Scientist: The target is a response regulator from Pseudomonadota, possibly just one domain of it, and the binder is a nanobody.

Target sequence: MSLNRIIGGTESILVVEDDRLVREHLVARLEEMGYRVTAAETGPQALNALKQTPDIDLLLTDMVLPGGMKGRVLADTARGVLRDLKVLFTSGYSENAIVHPGRLDPGVELLGKPYRRDQLAAKVRKVLDKV

Starting nanobody: QVQLQESGGGLVQAGGSLRLSCAASGSSIRNTVAGWYRQAPGKQRELVAAIYGSSYTEYANSVKGRFTISRDNAANTVYLQMNSLKPEDTAVYYCNVFLGLRGEPPRDYWGQGTQVTVSS

Predicted starting complex, target first:
């Protein structure tokens, strides 16, 4: 009898992604892992969602967002509002040059694009389990 | 226990300037959502300016270019610099901060307001 490890949880995740197909796919993957998912397209929408859903455990946001509010500003603001909030940034090639993984705050992680489902699952668990 | 204390209001002639201050106690307002709202007699409270985190700001169209919101994290204080004041700016101005205390959901906190009166 083999034991399969299932990586997931029941925590509440706010996903911020402007591309509809990417956002819907990401929401679906996270829900399959057991998470409760709230979605937003922009920084201001995400902050409004925090007002409506104050039990968010993880902010999963693209580093690059449309409008004037970039992912870093969104994350800083969200953590100012929810002191224990965890953050997972997603980023492409050019954003990787700006972010230095060894300088990320406790409770902040980075997931580079493109990523597989297992990489997403592992990184979400890693950031949620940080003290 | 979060308390917001506004100051800096008063009577000023049209074209003049005032600086409002909102000193917070009971929690740090660093990186929170902070803002100024105003309410004129017979009107609903409306957003004037908001600051998000360290750098993102929003302004009502009626005050763009004349008002500047800022935050001093060391002083735990939010400011509204109001220049080129008009009689239409006459209102009670309220400080607002949206934040969560440890173990509690985030909520809006409000000051008691400071009167700004702009004479023609």
């Amino acid at each position: 009898m083999s034991l399969n490890r299932i990586i997931g949880g029941t925590e509440s995740i706010l996903v911020v992604e402007d591309d509809r197909l990417v956002r819907e796919h990401l929401v679906a993957r996270l829900e399959e892992m057991g998470y409760r998912v709230t979605a937003a397209e922009t920084g201001p929408q995400a902050l409004n969602a925090l007002k409506q859903t104050p039990d968010i455990d993880l902010l999963l946001t693209d580093m690059v967002l449309p409008g004037g509010m970039k992912g870093r500003v969104l994350a800083d603001t969200a953590r100012g509002v929810l002191r224990d909030l965890k953050v997972l940034f997603t980023s492409g090639y050019s954003e990787n040059a700006i972010v230095h993984p060894g300088r990320l705050d406790p409770g902040v992680e980075l997931l580079g694009k493109p990523y597989r489902r297992d990489q997403l699952a592992a990184k979400v668990r890693k950031v949620l389990d940080k003290v | 226990q979060v308390q917001l204390q506004e100051s800096g209001g008063g009577l000023v002639q049209a074209g003049g300037s005032l600086r409002l201050s909102c000193a917070a106690s009971g929690s740090s307002i660093r990186n929170t959502v902070a803002g100024w709202y105003r309410q004129a007699p017979g009107k609903q409270r409306e957003l004037v300016a908001a600051i998000y985190g360290s750098s993102y700001t929003e302004y009502a169209n009626s005050v763009k270019g004349r008002f500047t919101i800022s935050r001093d994290n060391a002083a735990n204080t939010v400011y509204l610099q109001m220049n080129s004041l008009k009689p239409e700016d006459t209102a009670v101005y309220y400080c607002n901060v949206f934040l969560g205390l440890r173990g509690e959901p985030p909520r809006d906190y409000w000051g008691q307001g400071t009167q700004v009166t702009v004479s023609s």

Colleague: The structures and the effects on binding are all computed, not measured: each effect comes from how a structure prediction model scores the interface.

Scientist: Let's number residues sequentially along each chain as shown. The first candidate is in CDR2. Hypothetically, would Y52K make this binder worse at binding the target, or better?

Colleague: Worse, by prediction. In the starting design, the binder's Tyr52 lies against Leu47, Met69 and Thr77 of the target. Lys52 keeps only the Met69 contact. A likely reason is that a flexible, charged chain covers this largely greasy patch less well than an aromatic ring does. Tyr52 stays, and the starting design remains the working design.

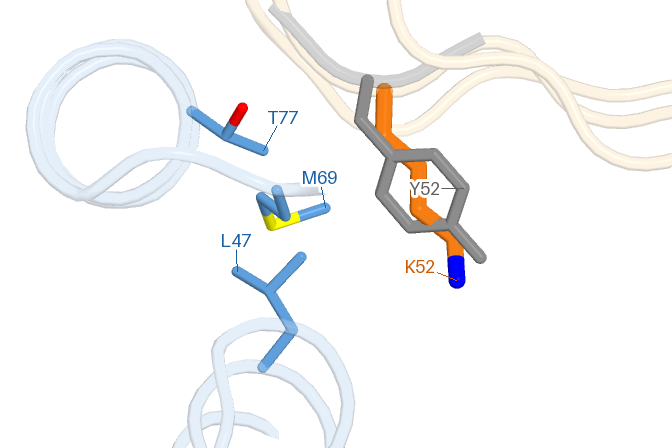
Close-up of Y52K, with the old side chain in gray, the new one in orange and target residues Leu47, Met69 and Thr77 in blue. Only one of the repeated predictions is pictured each time, with dashes for its possible hydrogen bonds; the description keeps to bonds found in a majority of the models.

Scientist: Now CDR3. Would F98M leave the binder binding the target any differently from the working design?

Colleague: Yes, more strongly, the model predicts. Phe98 rests on the target's Lys51 and Val81; Met98 keeps both and adds Leu47. Nearby, Pro106 gains Leu50 but gives up Pro54, while Asn31 loses Asp76 and Pro105 loses Pro54. So the contacts shift rather than simply accumulate. My inference is that methionine, slim and flexible, fits among these side chains better than a rigid ring. F98M is carried forward into the working design.

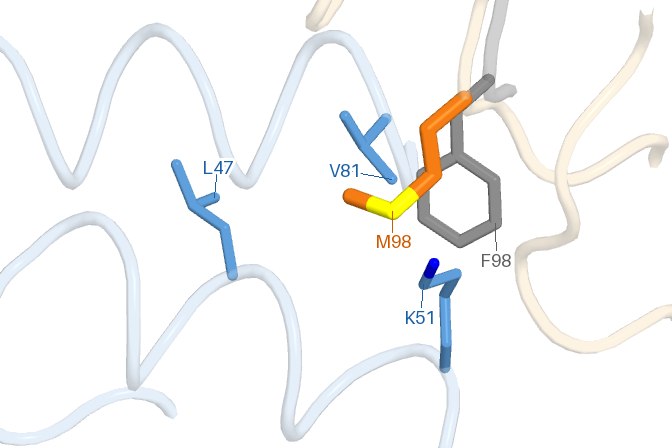
Close-up of F98M with target residues Leu47, Lys51 and Val81.

Scientist: Next, CDR1. Does S28K compromise binding relative to the working design?

Colleague: No, it is predicted to match it. The backbone of Ser28 hydrogen-bonds to the target's Arg83, and with Lys28 that contact is no longer steady. Since losing it costs nothing noticeable, the bond probably contributes little here. The substitution isn't adopted, and the working design is unchanged.

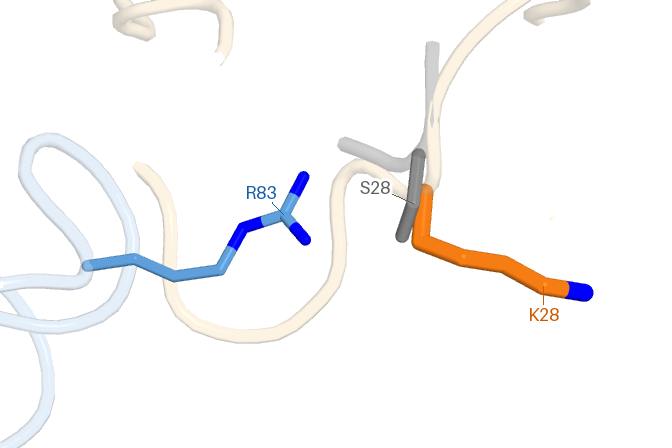
Close-up of S28K with target residue Arg83.

Scientist: I'd be much obliged if you could tell me whether G100E, in CDR3, improves the affinity of this binder for the target.

Colleague: No, predicted affinity drops. The contacts alone don't say why: the backbone-to-backbone hydrogen bond between position 100 and the target's Val81 survives, Glu100 adds a contact with Leu82, and the binder's Thr32 gains one with Gly80. Perhaps a bulky, charged side chain is poorly placed beside a greasy leucine. Gly100 stays in the working design.

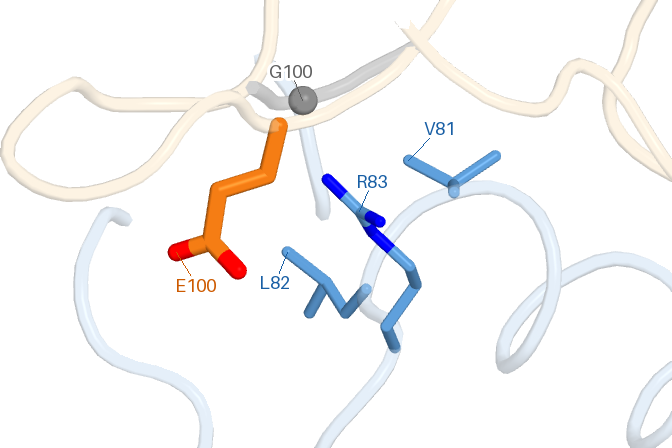
Close-up of G100E with target residues Val81, Leu82 and Arg83.

Scientist: Back in CDR1, is T32A favourable or unfavourable for binding?

Colleague: Favourable, according to the prediction. Thr32 only grazes the target's Thr77, Gly80 and Val81, whereas Ala32 settles against Val81. The neighbouring Val33 also picks up a contact with Leu47. It may be that a small, nonpolar side chain suits this spot better than one carrying a hydroxyl. T32A joins F98M in the working design.

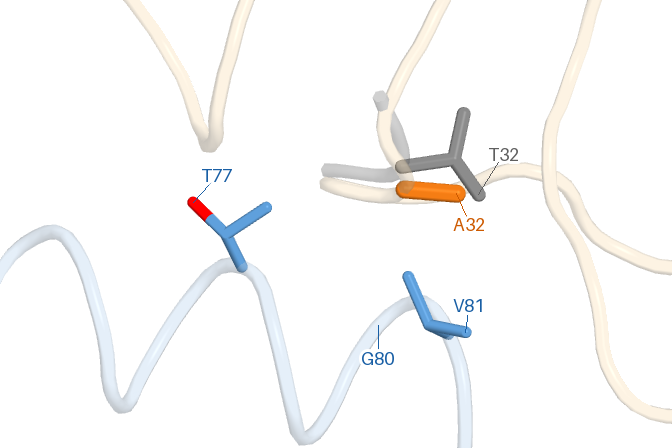
Close-up of T32A with target residues Thr77, Gly80 and Val81.

Scientist: In CDR2 again, could you give me your best estimate of whether Y56R strengthens, weakens or preserves binding to the target?

Colleague: It weakens predicted binding, and by a large margin. Tyr56 lies against Gly68, Met69 and Val73 of the target. Arg56 keeps Gly68 and Val73, and its side chain gains a hydrogen bond to the backbone of Gly68, but it loses Met69. The binder's Ala32 also lets go of Val81. The new hydrogen bond evidently doesn't make up for replacing an aromatic ring with a charged chain, though the contacts don't fully account for so big a drop. The working design keeps Tyr56.

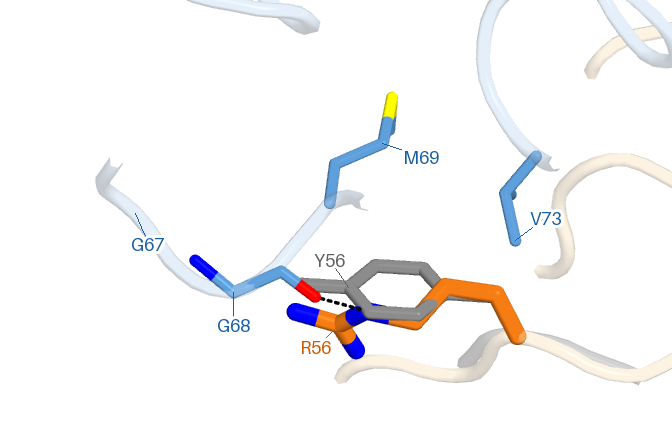
Close-up of Y56R with target residues Gly67, Gly68, Met69 and Val73.

Scientist: Another candidate puts phenylalanine back at position 98, now with Ala32 present. Hypothetically, would M98F make this binder worse at binding the target, or better?

Colleague: Worse, the model expects. Phe98 still touches the target's Lys51 and Val81 but misses Leu47, which Met98 reaches. Elsewhere, Ala32 loses Val81, Val33 loses Leu47 and Tyr56 loses Val73, while Pro106 gains Pro54. This agrees with the earlier comparison at this position, and again suggests that the more flexible side chain fits better. Met98 stays.

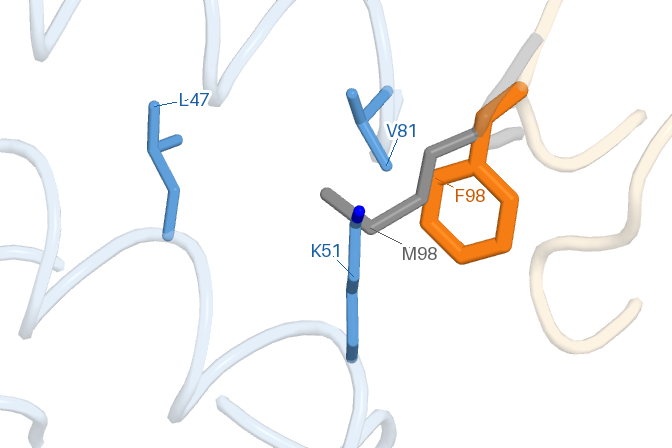
Close-up of M98F with target residues Leu47, Lys51 and Val81.

Scientist: Would I29T, in CDR1, leave the binder binding the target any differently from the working design?

Colleague: No, essentially no differently, as predicted. Ile29 only brushes the target's Arg83, and Thr29 makes no steady contact at all. With so little contact to begin with, there is probably little to lose. The working design keeps Ile29.

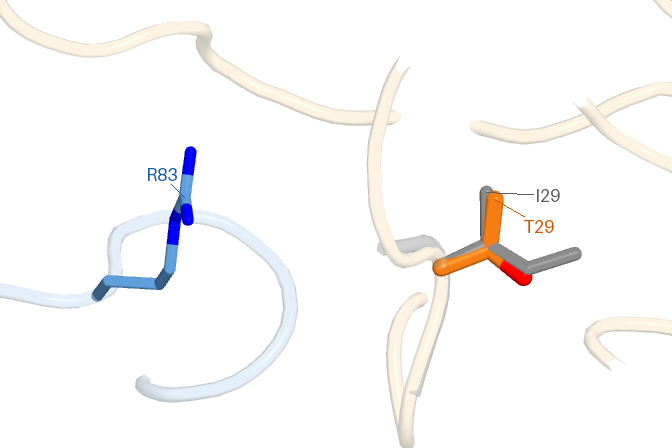
Close-up of I29T with target residue Arg83.

Scientist: Does L99W, in CDR3, compromise binding relative to the working design?

Colleague: Yes, it is predicted to compromise it. Leu99 makes slight contact with the target's Gly80 and Val81, and Trp99, though much larger, does no more. Meanwhile the binder's Val33 and Met98 both lose Leu47. The extra bulk may be disturbing its neighbours without earning any contact of its own. Leu99 stays.

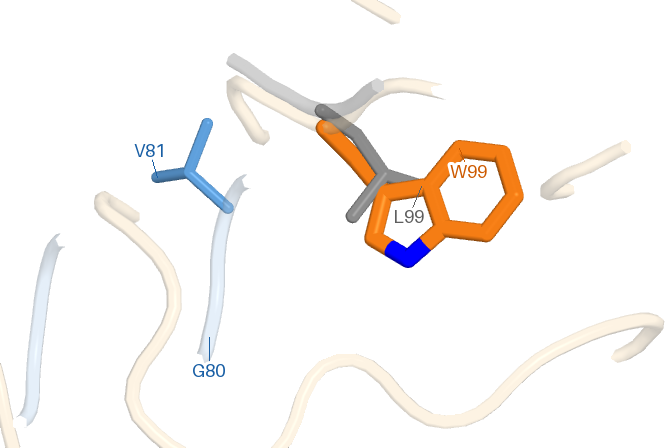
Close-up of L99W with target residues Gly80 and Val81.

Scientist: Would P105G, also in CDR3, improve the affinity of this binder for the target?

Colleague: No, predicted affinity is steady. Pro105 sits against the target's Pro54, while Gly105, having no side chain, hardly meets it. That contact seems to matter little to the prediction. Pro105 remains in the working design.

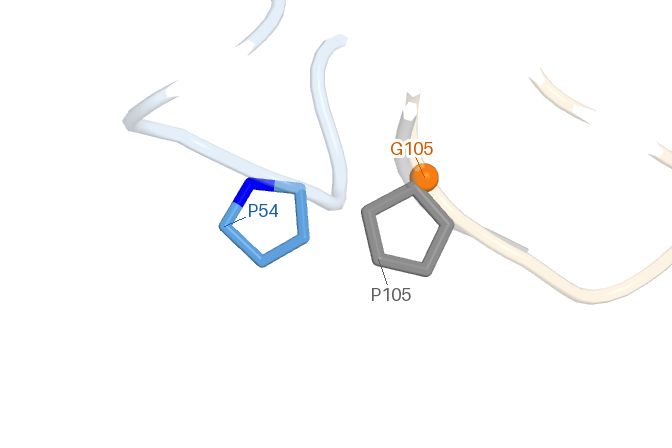
Close-up of P105G with target residue Pro54.

Scientist: And R30S, in CDR1: favourable or unfavourable for binding?

Colleague: Neither; it looks neutral in the prediction. The backbone of Arg30 hydrogen-bonds to the target's Arg83. Ser30 loses that bond and only skims Gly80. As with S28K, a lost hydrogen bond to Arg83 goes without visible penalty, so this edge of the interface is probably not where the binding is decided. Arg30 stays.

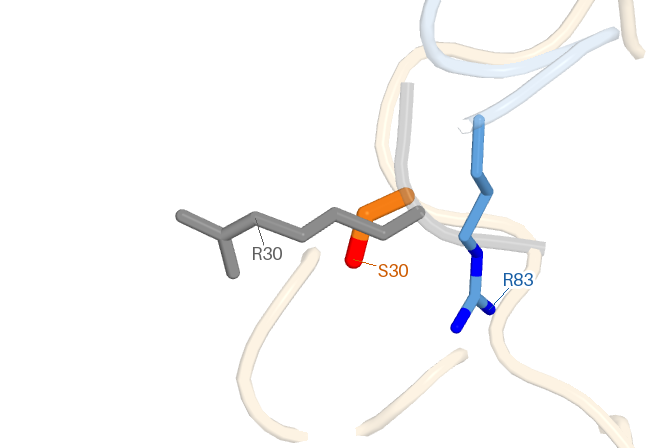
Close-up of R30S with target residue Arg83.

Scientist: Position 28 again, this time with a negative charge. What is your best estimate: does S28E strengthen, weaken or preserve binding to the target?

Colleague: It preserves predicted binding. In the current working design, Ser28 hydrogen-bonds to the target's Arg83 through both its backbone and its side chain. Glu28 keeps the backbone bond and rests against Arg83. Opposite charges might be expected to help, but no salt bridge appears, which may be why nothing is gained. Ser28 stays.

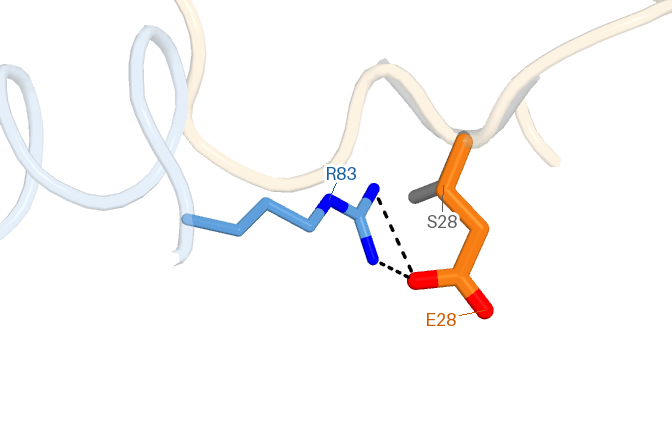
Close-up of S28E with target residue Arg83.

Scientist: Then the opposite charge at the same position. Hypothetically, would S28R make this binder worse at binding the target, or better?

Colleague: Neither better nor worse, by prediction. Arg28 keeps the backbone hydrogen bond to the target's Arg83 but not the side-chain one. Like charges now sit in the same area, yet there is no apparent cost, perhaps because long side chains at the edge can turn away from each other. The working design is unchanged.

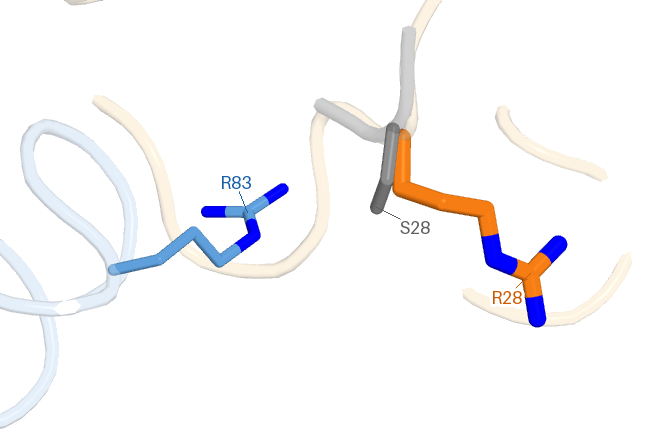
Close-up of S28R with target residue Arg83.

Scientist: Would P105A leave the binder binding the target any differently from the working design?

Colleague: No, the model sees essentially no difference. Pro105 touches the target's Pro54; Ala105 has no steady contact. Together with P105G, this suggests that the Pro54 contact is dispensable. Pro105 stays.

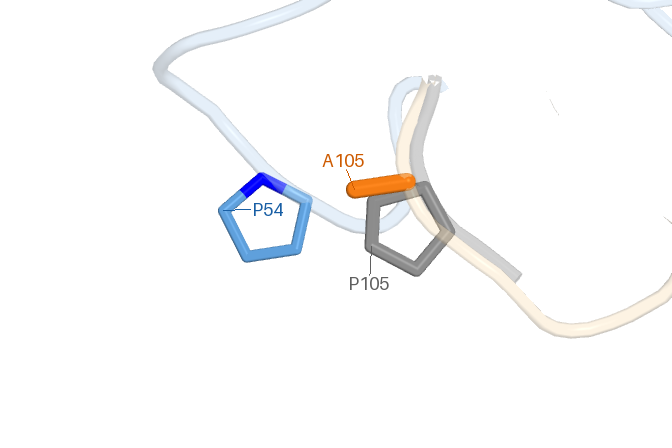
Close-up of P105A with target residue Pro54.

Scientist: Does N31E, in CDR1, compromise binding relative to the working design?

Colleague: Yes, it is predicted to compromise it. Asn31 is only lightly in touch with the target's Asp76, Thr77 and Gly80. Glu31 places a negative charge close to Asp76, which is also negative, and the binder's Val33 loses Leu47. Repulsion between like charges is the likeliest reason. Asn31 stays.

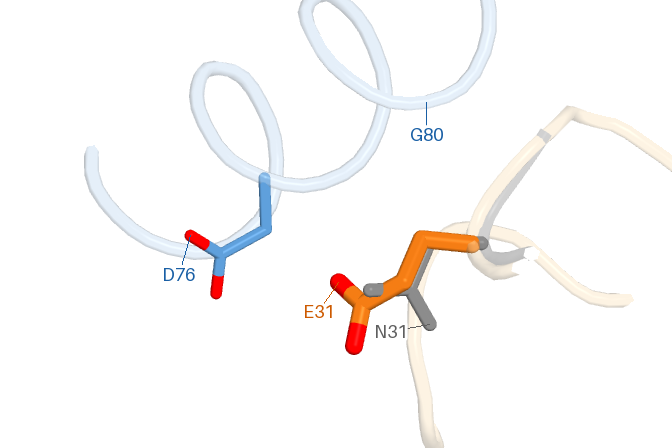
Close-up of N31E with target residues Asp76 and Gly80.

Scientist: Would I29V improve the affinity of this binder for the target?

Colleague: No, predicted affinity holds steady. Val29 grazes the target's Arg83 just as Ile29 does. The two side chains are much alike, and I29T already hinted that this position has little influence. Ile29 stays.

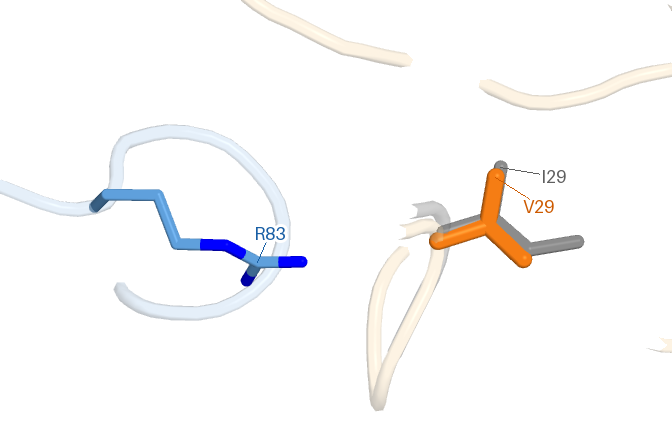
Close-up of I29V with target residue Arg83.

Scientist: And G100A, a much smaller step than glutamate: favourable or unfavourable for binding?

Colleague: Neither; it is predicted to be neutral. Ala100 keeps the backbone-to-backbone hydrogen bond with the target's Val81. Elsewhere, Ala32 loses Val81 and Pro106 loses Leu82, without a visible cost overall. A single methyl group is apparently small enough to be tolerated here. Gly100 stays.

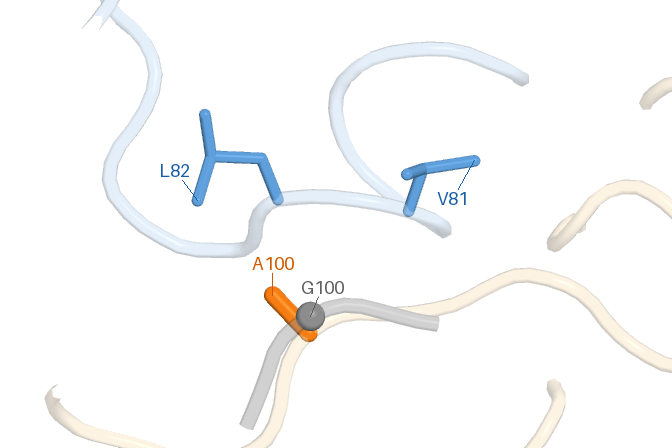
Close-up of G100A with target residues Val81 and Leu82.

Scientist: So which design comes out best overall?

Colleague: The starting nanobody with F98M and T32A, predicted to bind far better than it did at the outset.

Final design: QVQLQESGGGLVQAGGSLRLSCAASGSSIRNAVAGWYRQAPGKQRELVAAIYGSSYTEYANSVKGRFTISRDNAANTVYLQMNSLKPEDTAVYYCNVMLGLRGEPPRDYWGQGTQVTVSS

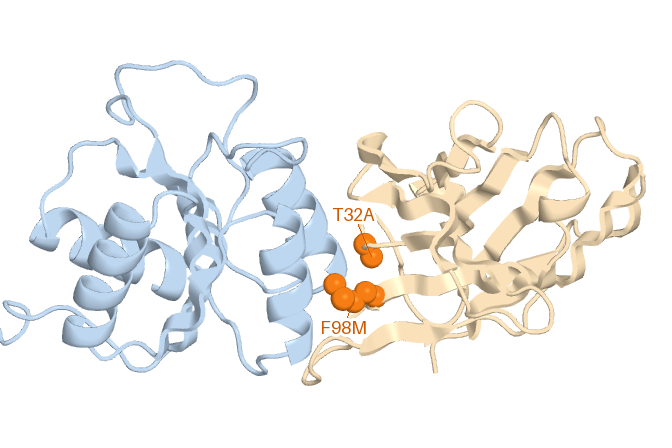
The whole final complex, with the target in pale blue, the binder in pale orange and the side chains that differ from the start shown as orange spheres.

Scientist: What does this target want from a binder, then?

Colleague: The predictions favor a snug, mostly nonpolar surface over the target's Leu47, Met69, Val73 and Val81. Positions 52 and 56 do best with tyrosine; lysine at 52 and especially arginine at 56 are predicted to cost binding. Position 98 favors flexible methionine over phenylalanine, in both backgrounds where the two are compared. Position 32 favors small alanine over threonine.

Position 100 wants to stay small: glycine and alanine score alike, glutamate worse, though the contacts don't settle why. At 99, leucine is preferred to bulky tryptophan. At 31, avoid a negative charge, because Asp76 is close by.

Positions 28, 29, 30 and 105 tolerate every substitution tried, so contacts with Arg83 and Pro54 look like poor places to seek gains. Asp108 and Arg102 form modelled salt bridges with the target's Lys51 and Asp84. Neither was varied, so keeping them is sensible caution, not a tested lesson.